Student: The target is a MobA-like NTP transferase domain-containing protein from Bacteroidota: MNNIPIVLLAAGASSRMGRPKPLLRWGEQSLIEHQLNTLLSTGNPVVLVLGNQAENIIPILQDIPVKITINENWEQGMGTSIAAGVKFVEQQFPACNGVLITLIDQPLMTTDHLNTLLADFEPGKQRIIVSQAESGWQGVPVIFDRFYFNELSELSGKQGAKAIFRNYTHQVKAIPCGDILEDMDTPEQYIKLRNDQ

The starting antibody Fv is: VH: EVQLVESGGGLVQPKGSLKLSCAASGFNFDYSLMNWVRQAPGKGLEWVARIAIESLNYVTYYADSVKDRFTISRDDSQSMLYLQMNNLKTEDTAMYYCVRIRNGYWGQGTSVTVSS VL: DIQMTQSPASLSASVGETVTITCRASGNIDHLLAWFQQKQGKSPQLLVYNADKLADGVPSRFSGSGSGTQYSLKINSLQPEDFGSYYCQHDNLKPVTFGGGTKLEIK

Predicted starting complex, target first:
């Protein structure tokens, strides 16, 4: 099996935004609809991890071919959401070769970049394919080979994907993507990033 | 092209049972939260029950007025929604609609009358 | 457990008039509000979703507005086909909540 399911992490509290990030308007849609369309355009299966505000978010996702899981431990940090997403991927896609992890916080991320990551992935080689910003920062979106699923499923607290790949630098390949990885965490960032598009 | 067609309504005595059916087409039923909404004669709209999708383990929700008496279910392979109504009461008399609330897909309704 | 209070319960108006119907939520619903029209003997039809987005095929004389807990449906230049009942609705996994309705009648 050569499918790489894509996980969208959208479970956080959006505390600095003051409003639920997934429900923010982005053109004619909500931010979460925009992000899901970007992911689905790869042709790969998509898994959505929700937590905070799941009851308000789920009703807007009808007709979207996404599998949804709810992380009840979302308050404990990002690591629990990654773990929940990977466990759900194993359950739903037992023959998958890896997982591509993405964040709701990166609204400028593109299908073309995701396709570049997916094209570079070699199943069974224990690779980690990271995105690299112009600044040199490396991280999400990131592909992990199935080899890493046990470690991903054990993440807890505020740990992110970097908690895994910093221990496997010889297996990390970085794919440059320019400035599309800019985080959106505050109302000021939302206005700026929405207006630049 | 969206269609929701309810059936199974009728006249029933108090404490009786009915099973409503709804055949869906023209939209992505497998990825839709499905609902029953009722309207008593001359009254407003009252949400009755909801069933979620497979990835949410088909979790169900009920209005307090019908909880433990009504059971919502679905068959995704046939695009069918069901409502099993047990221990019916006169206040359950209403037009029952099969509804996908988001985007406003409503059937024409099936009438249920509970009368002795 | 959001409750929707819709007003007025009934309204009489003439063709060509402008009317406004209001809906108040018992808590913040973040624009997750829809408006439905129901003509006598028919099922409800969607007019507005996400507080201010017109559904496909709905005439531009309809408009929705509001935020937080306070929402309105405005109908400019009433037409004969606009008379009927109107409902606001908030969609959350549990519960789905409708307002009590507004019956709009010809004067």
């Amino acid at each position: 099996m050569n499918n790489i399911p894509i996980v969208l992490l959208a479970a956080g509290a959006s505390s600095r935004m003051g409003r639920p990030k997934p429900l923010l308007r982005w053109g004619e849609q909500s931010l979460i609809e925009h992000q899901l369309n970007t992911l689905l355009s790869t042709g790969n299966p998509v898994v959505l991890v929700l937590g905070n505000q799941a009851e308000n978010i789920i009703p807007i996702l009808q007709d979207i071919p996404v599998k949804i899981t709810i992380n009840e431990n979302w308050e404990q940090g990002m690591g629990t959401s990654i773990a929940a997403g990977v466990k759900f991927v194993e359950q739903q896609f037992p023959a998958c070769n890896g997982v591509l992890i993405t964040l709701i916080d990166q609204p400028l991320m593109t299908t073309d970049h995701l396709n570049t990551l997916l094209a570079d992935f070699e199943p069974g080689k224990q690779r980690i394919i990271v995105s690299q910003a112009e600044s040199g920062w490396q991280g999400v979106p990131v592909i992990f080979d199935r080899f890493y699923f046990n470690e991903l499923s054990e993440l807890s607290g505020k740990q992110g994907a970097k908690a895994i790949f910093r221990n496997y630098t010889h297996q990390v390949k970085a794919i440059p993507c320019g400035d599309i990885l800019e985080d959106m965490d505050t109302p000021e960032q939302y206005i700026k990033l929405r207006n630049d598009q | 092209e969206v269609q929701l067609v309810e059936s199974g309504g009728g006249l029933v005595q108090p404490k009786g049972s009915l099973k409503l059916s709804c055949a869906a087409s023209g939209f992505n039923f497998d990825y839709s939260l499905m609902n029953w909404v009722r309207q008593a004669p001359g009254k407003g709209l009252e949400w009755v029950a909801r069933i979620a999708i497979e990835s949410l383990n088909y979790v169900t929700y009920y209005a307090d007025s019908v909880k433990d008496r009504f059971t919502i279910s679905r068959d995704d392979s046939q695009s069918m929604l069901y409502l099993q109504m047990n221990n019916l009461k006169t206040e359950d008399t209403a037009m029952y609609y099969c509804v996908r609330i988001r985007n406003g897909y409503w059937g024409q309704g099936t009438s249920v009358t509970v009368s002795s | 457990d959001i409750q929707m209070t819709q007003s007025p319960a009934s309204l009489s108006a003439s063709v060509g008039e402008t009317v406004t119907i209001t809906c108040r939520a018992s808590g913040n619903i973040d624009h997750l509000l829809a408006w439905f029209q129901q003509k006598q003997g028919k099922s409800p039809q969607l007019l507005v979703y996400n507080a201010d987005k017109l559904a496909d095929g709905v005439p531009s004389r309809f408009s929705g507005s509001g935020s937080g807990t306070q929402y309105s449906l405005k109908i400019n230049s009433l037409q004969p086909e606009d008379f009927g009942s109107y409902y606001c609705q908030h969609d959350n996994l549990k519960p789905v909540t409708f307002g009590g309705g507004t019956k709009l009648e010809i004067k």

Numbering is sequential along each chain, with H: marking heavy-chain residues, L: light-chain residues, and no prefix the target's. How does the design sit?

Tutor: Every structure and binding outcome here is computed, not measured. The heavy-chain loops cover the target from Ile58 to Ile70, across a helix, loop and strand. The light chain meets Glu55, Asn56, Ile58, Pro59 and Arg25.

Student: Round one changes H:Leu33 to Val and H:Arg100 to Trp. The leucine rests on Ile58, Pro59 and Gln62, and the arginine forms a salt bridge with Asp63. Tighter or looser?

Tutor: Far looser, by prediction, with no reliable pose. Valine may fall short, or tryptophan may crowd the site.

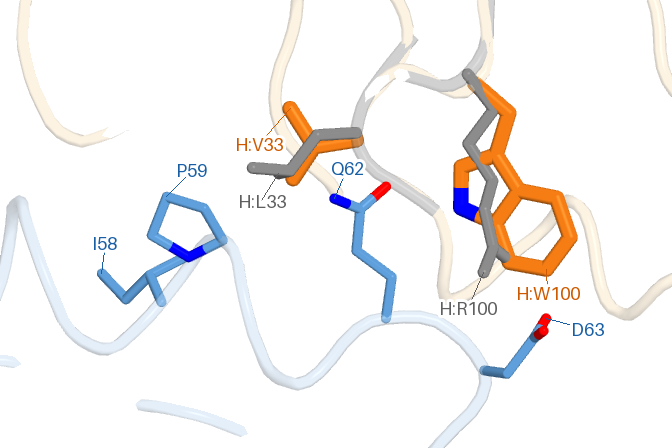
H:Leu33 to Val and H:Arg100 to Trp, overlaid on the earlier pose near Ile58, Gln62 and Asp63, with old side chains gray, new ones orange and target residues blue. Throughout, dashed lines are the polar contacts of just the one model drawn; only those that persist from model to model count as bonds in the text.

Student: Does H:Leu33 to Tyr, with L:Asp91 to Tyr beside Pro59, gain or lose affinity?

Tutor: It loses heavily in the model, and its placement is uncertain. Two rings near Pro59 may be too bulky.

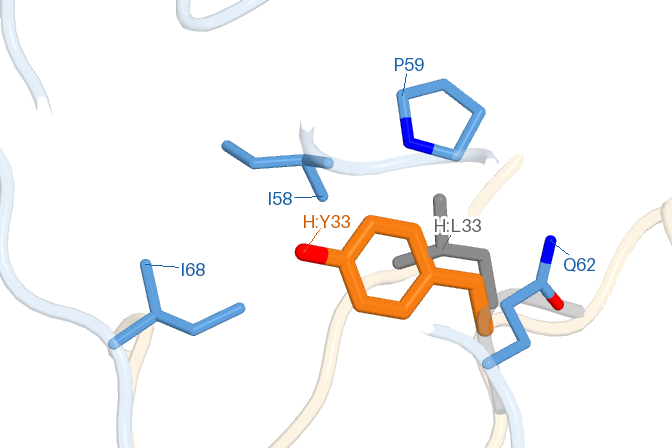
H:Leu33 to Tyr, overlaid on the earlier pose near Ile58, Pro59 and Gln62.

Student: Next are H:Leu33 to Gln and H:Tyr31 to Leu. The tyrosine lies along Asp63 to Val66. Is binding unchanged?

Tutor: No, predicted binding drops sharply, without a dependable pose. Glutamine may suit the nonpolar patch poorly, but the lost ring could matter too.

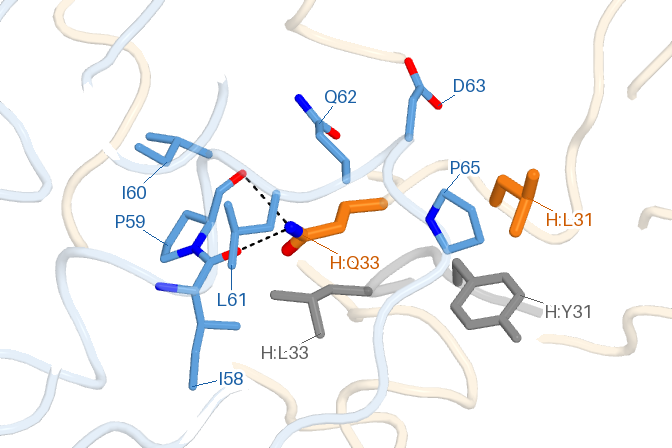
H:Leu33 to Gln and H:Tyr31 to Leu, near Ile58, Gln62 and Pro65.

Student: L:Pro95 has no stable target contact. Would changing it to Ser improve our hit?

Tutor: Yes, a predicted improvement, and it becomes the current lead. Serine makes no stable contact either, but neighboring L:Lys94 gains a salt bridge with Glu55, while L:Asp91 eases off Pro59. Removing the rigid proline probably lets the loop adjust.

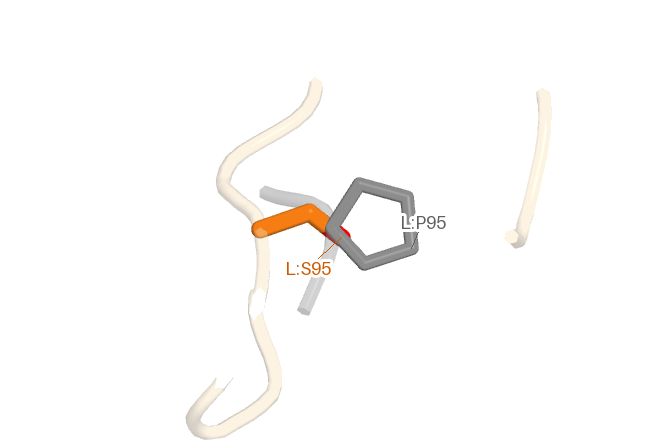
L:Pro95 to Ser, with no target residue close enough to draw.

Student: H:Leu56 sits against Ile58, Ile68 and Ile70, and L:Asp91 now grazes Pro59. Do H:Leu56 to Thr and L:Asp91 to Asn reduce binding?

Tutor: Yes, greatly, in the prediction, and no convincing pose emerges. Threonine is probably too short and polar for those isoleucines, though the asparagine may contribute.

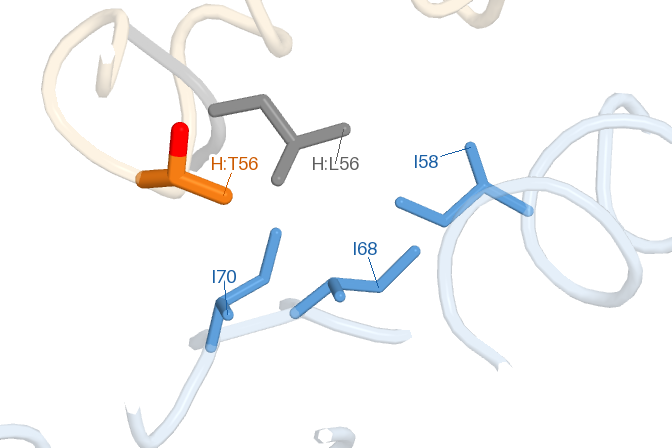
H:Leu56 to Thr, near Ile58, Ile68 and Ile70.

Student: L:His31 brushes Arg25, and L:Leu32 brushes Leu23, Asn56 and Ile60. Is L:His31 to Phe with L:Leu32 to Gly tighter or looser?

Tutor: Much looser as modelled, with the pose unresolved. Such faint contacts hardly explain it; glycine might unsettle the loop.

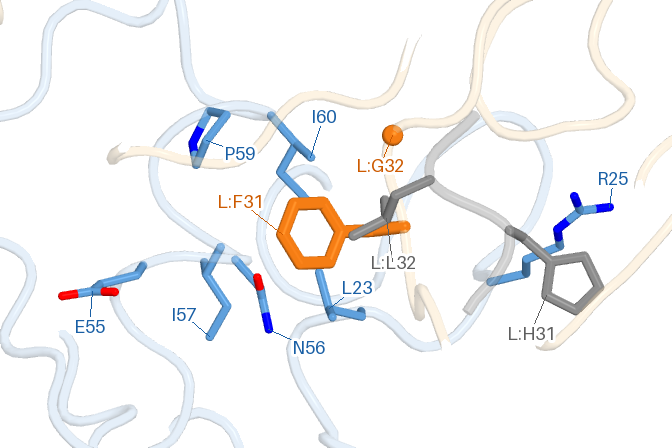
L:His31 to Phe and L:Leu32 to Gly, overlaid on the earlier pose near Leu23, Arg25 and Asn56.

Student: Now H:Asn28 to Ser and L:Asp30 to Trp. The asparagine hydrogen-bonds to Asp63, and the aspartate pairs with Arg19. Gain or loss?

Tutor: A predicted gain, so both join L:Ser95 in the current lead. Serine keeps a backbone hydrogen bond to Asp63, tryptophan lies against Arg19, Pro20 and Leu23, and L:Leu32 settles onto Asn56. The broad ring may outweigh the lost salt bridge, but neither mutation appears alone.

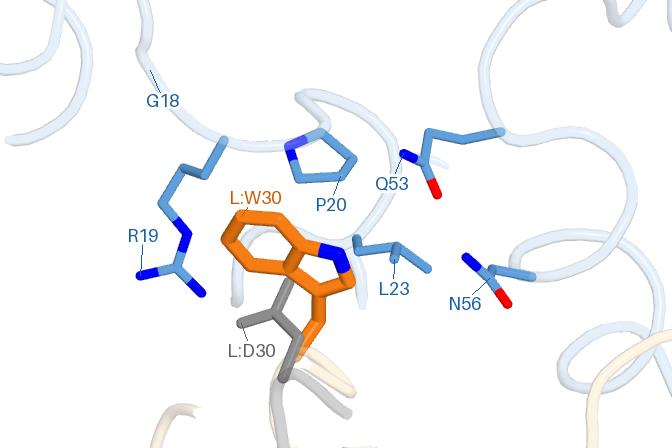
L:Asp30 to Trp, near Arg19, Pro20 and Leu23.

Student: H:Ser55 touches Lys67 and hydrogen-bonds to the Ile68 backbone. Does H:Ser55 to Leu, with L:Asp91 to Gly near Pro59, leave binding unchanged?

Tutor: No, computed binding falls steeply. Leucine only skims the strand without that bond, glycine loses Pro59, and H:Ser28 and H:Tyr31 lose their backbone bonds to Asp63. The strand edge may need a small polar partner.

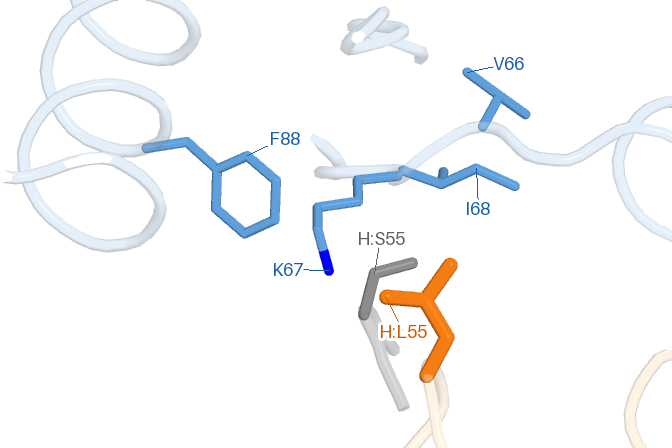
H:Ser55 to Leu, near Val66, Lys67 and Ile68.

Student: Would H:Leu56 to Ala, at the isoleucines, and L:Trp30 to Tyr, at Arg19, Pro20 and Leu23, improve the current lead?

Tutor: No, a large predicted setback. Tyrosine keeps the same partners, but alanine loses all three isoleucines and H:Ser28 leaves Asp63. That suggests the missing leucine is the main cost.

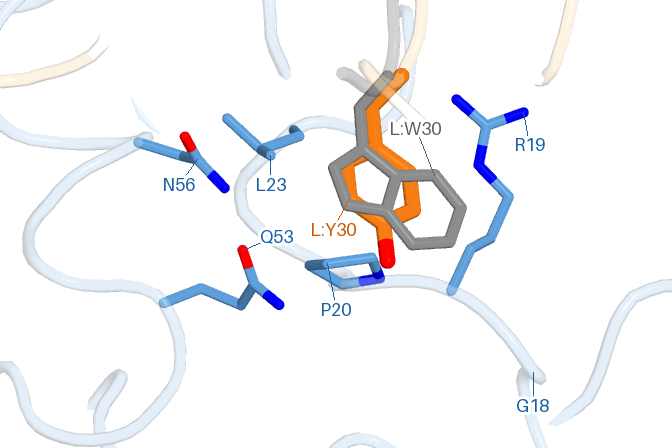
L:Trp30 to Tyr, near Arg19, Pro20 and Leu23.

Student: L:Asp52 pairs with Arg25, while L:Leu93 touches Glu55 and Ile58. Do L:Asp52 to Gly and L:Leu93 to Phe reduce binding?

Tutor: No, predicted binding holds, and the current lead stays. The salt bridge goes, and phenylalanine also reaches Pro59, while L:Trp30 leaves Leu23. Gains and losses may cancel.

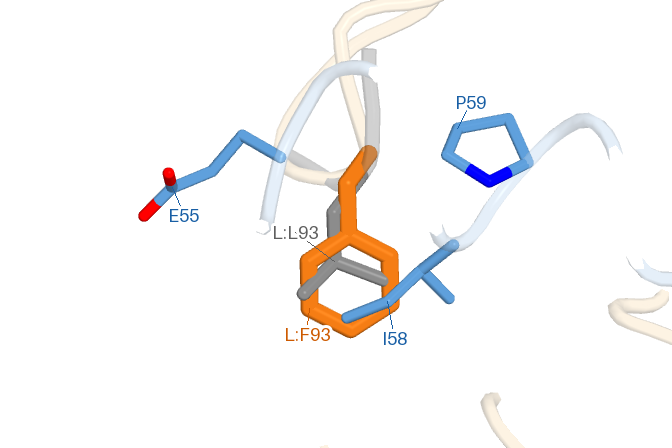
L:Leu93 to Phe, near Glu55, Ile58 and Pro59.

Student: H:Arg50 just reaches Pro59. Is H:Arg50 to Trp tighter or looser?

Tutor: Far looser, the model predicts. Tryptophan finds no lasting contact, and H:Ile53 comes off Ile68. Perhaps the ring disturbs the surrounding loop.

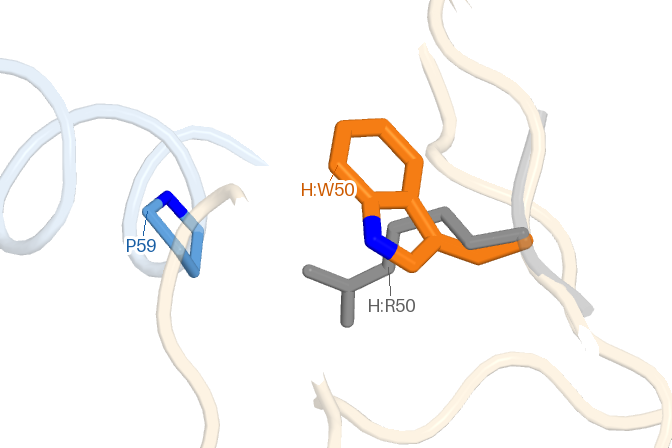
H:Arg50 to Trp, near Pro59.

Student: Does H:Ser55 to Asn, at Lys67 and Ile68, gain or lose affinity?

Tutor: It loses predicted affinity. The hydrogen bond survives, but H:Ile53 leaves Ile68 and H:Leu56 leaves Ile70. As with leucine, extra bulk seems to displace the neighbors.

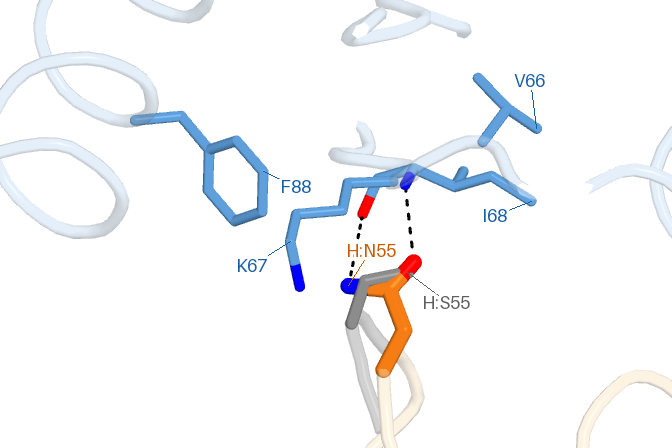
H:Ser55 to Asn, near Lys67 and Ile68.

Student: L:His31 grazes Arg19 and Arg25. Does changing it to Gln leave binding unchanged?

Tutor: Yes, about unchanged in the model, so histidine stays. Glutamine grazes the same arginines, suggesting a peripheral position.

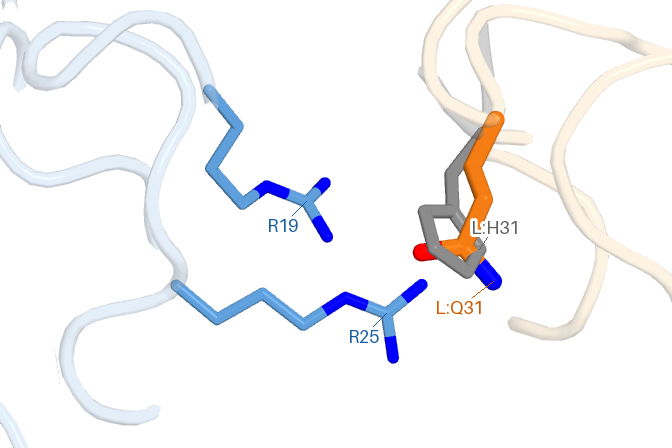
L:His31 to Gln, near Arg19 and Arg25.

Student: Would H:Arg50 to Tyr, at the edge of Pro59, be an improvement?

Tutor: No, a predicted setback, though milder than with tryptophan. Tyrosine makes no steady contact. Contacts explain little here; arginine may support the antibody's own structure.

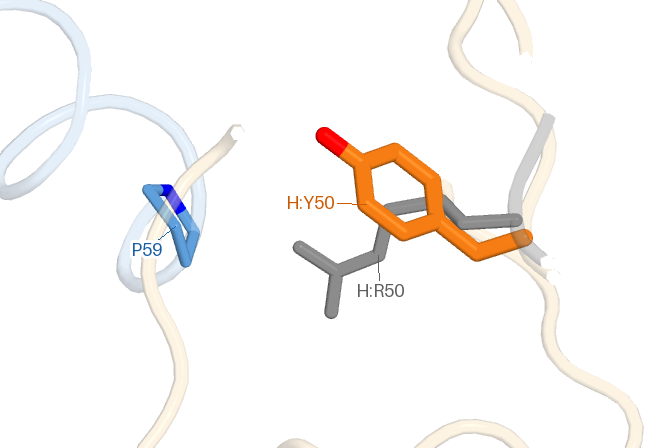
H:Arg50 to Tyr, near Pro59.

Student: H:Arg100 touches Gln62 and pairs with Asp63. Does H:Arg100 to Leu reduce binding?

Tutor: No, computed binding holds, and the current lead stands. Leucine keeps Gln62, while H:Ser28 and H:Ser32 add hydrogen bonds to Asp63, possibly compensating for the salt bridge.

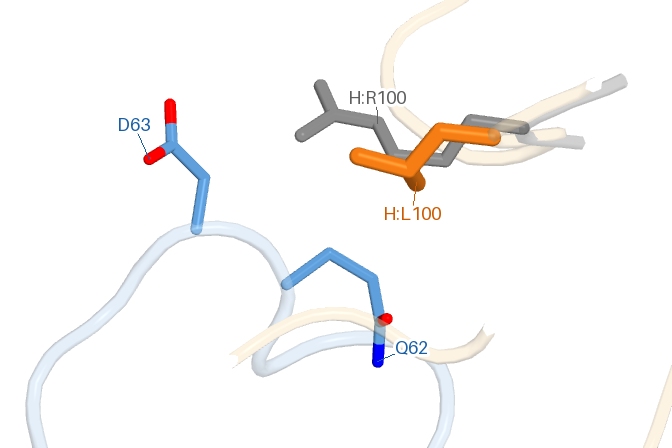
H:Arg100 to Leu, near Gln62 and Asp63.

Student: H:Tyr31 covers Asp63 to Pro65, and L:Leu32 touches Asn56. Is H:Tyr31 to Lys with L:Leu32 to Tyr tighter or looser?

Tutor: Looser, by prediction. The new tyrosine reaches Leu23 and Ile60, but lysine keeps only Pro65, loses the backbone bond to Asp63 and approaches Lys67. Lost packing and charge repulsion are plausible causes.

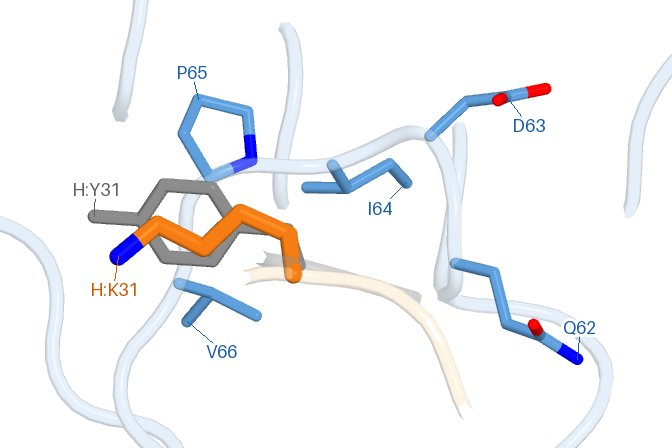
H:Tyr31 to Lys, near Asp63, Ile64 and Pro65.

Student: L:Asn50 bonds through its backbone to Arg25, and L:Leu93 meets Glu55 and Ile58. Does L:Asn50 to Ser with L:Leu93 to Phe gain or lose affinity?

Tutor: Neither; predicted affinity is about level. Serine keeps the bond, as suits a backbone interaction. Phenylalanine adds Pro59 but loses the backbone bond to Glu55, and H:Leu33 and H:Arg102 leave Pro59, so contacts seem merely traded.

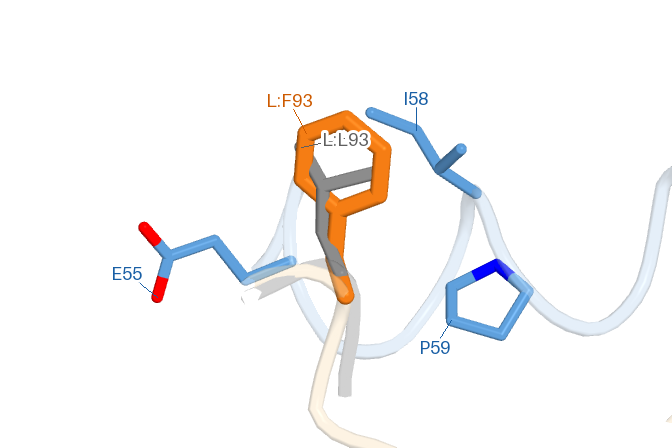
L:Leu93 to Phe, near Glu55, Ile58 and Pro59.

Student: Which design is best overall?

Tutor: The one carrying L:Pro95 to Ser, H:Asn28 to Ser and L:Asp30 to Trp, predicted to bind far better than the start, with a confidently modelled interface: VH: EVQLVESGGGLVQPKGSLKLSCAASGFSFDYSLMNWVRQAPGKGLEWVARIAIESLNYVTYYADSVKDRFTISRDDSQSMLYLQMNNLKTEDTAMYYCVRIRNGYWGQGTSVTVSS VL: DIQMTQSPASLSASVGETVTITCRASGNIWHLLAWFQQKQGKSPQLLVYNADKLADGVPSRFSGSGSGTQYSLKINSLQPEDFGSYYCQHDNLKSVTFGGGTKLEIK

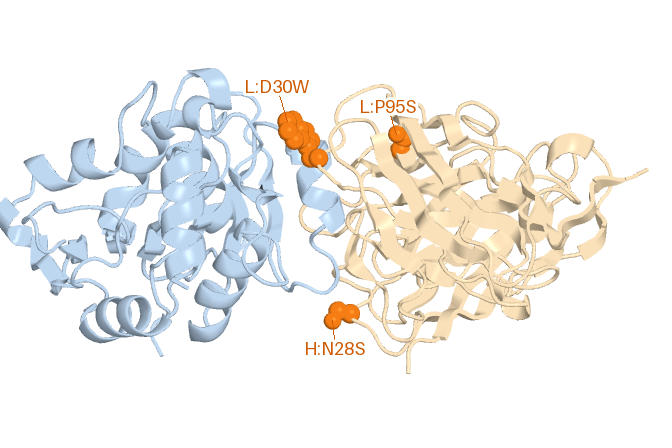
The final complex, with the target pale blue, the binder pale orange and mutated side chains as orange spheres.

Student: What does this target want from a binder?

Tutor: The predictions favor leucines at H:33 and H:56 covering Ile58, Pro59, Ile68 and Ile70, and tyrosine at H:31 along Asp63 to Pro65, although those positions were only changed in pairs. They favor a small hydrogen-bonding serine at H:55 against the Ile68 backbone. On the light chain, they favor serine at L:95, with L:Lys94 reaching Glu55, and probably an aromatic at L:30 over Arg19, Pro20 and Leu23. The salt bridges from H:Arg100 and L:Asp52 look replaceable. The predictions argue against shrinking H:56, enlarging H:55, placing aromatics at H:50, and probably against a positive charge at H:31, near Lys67.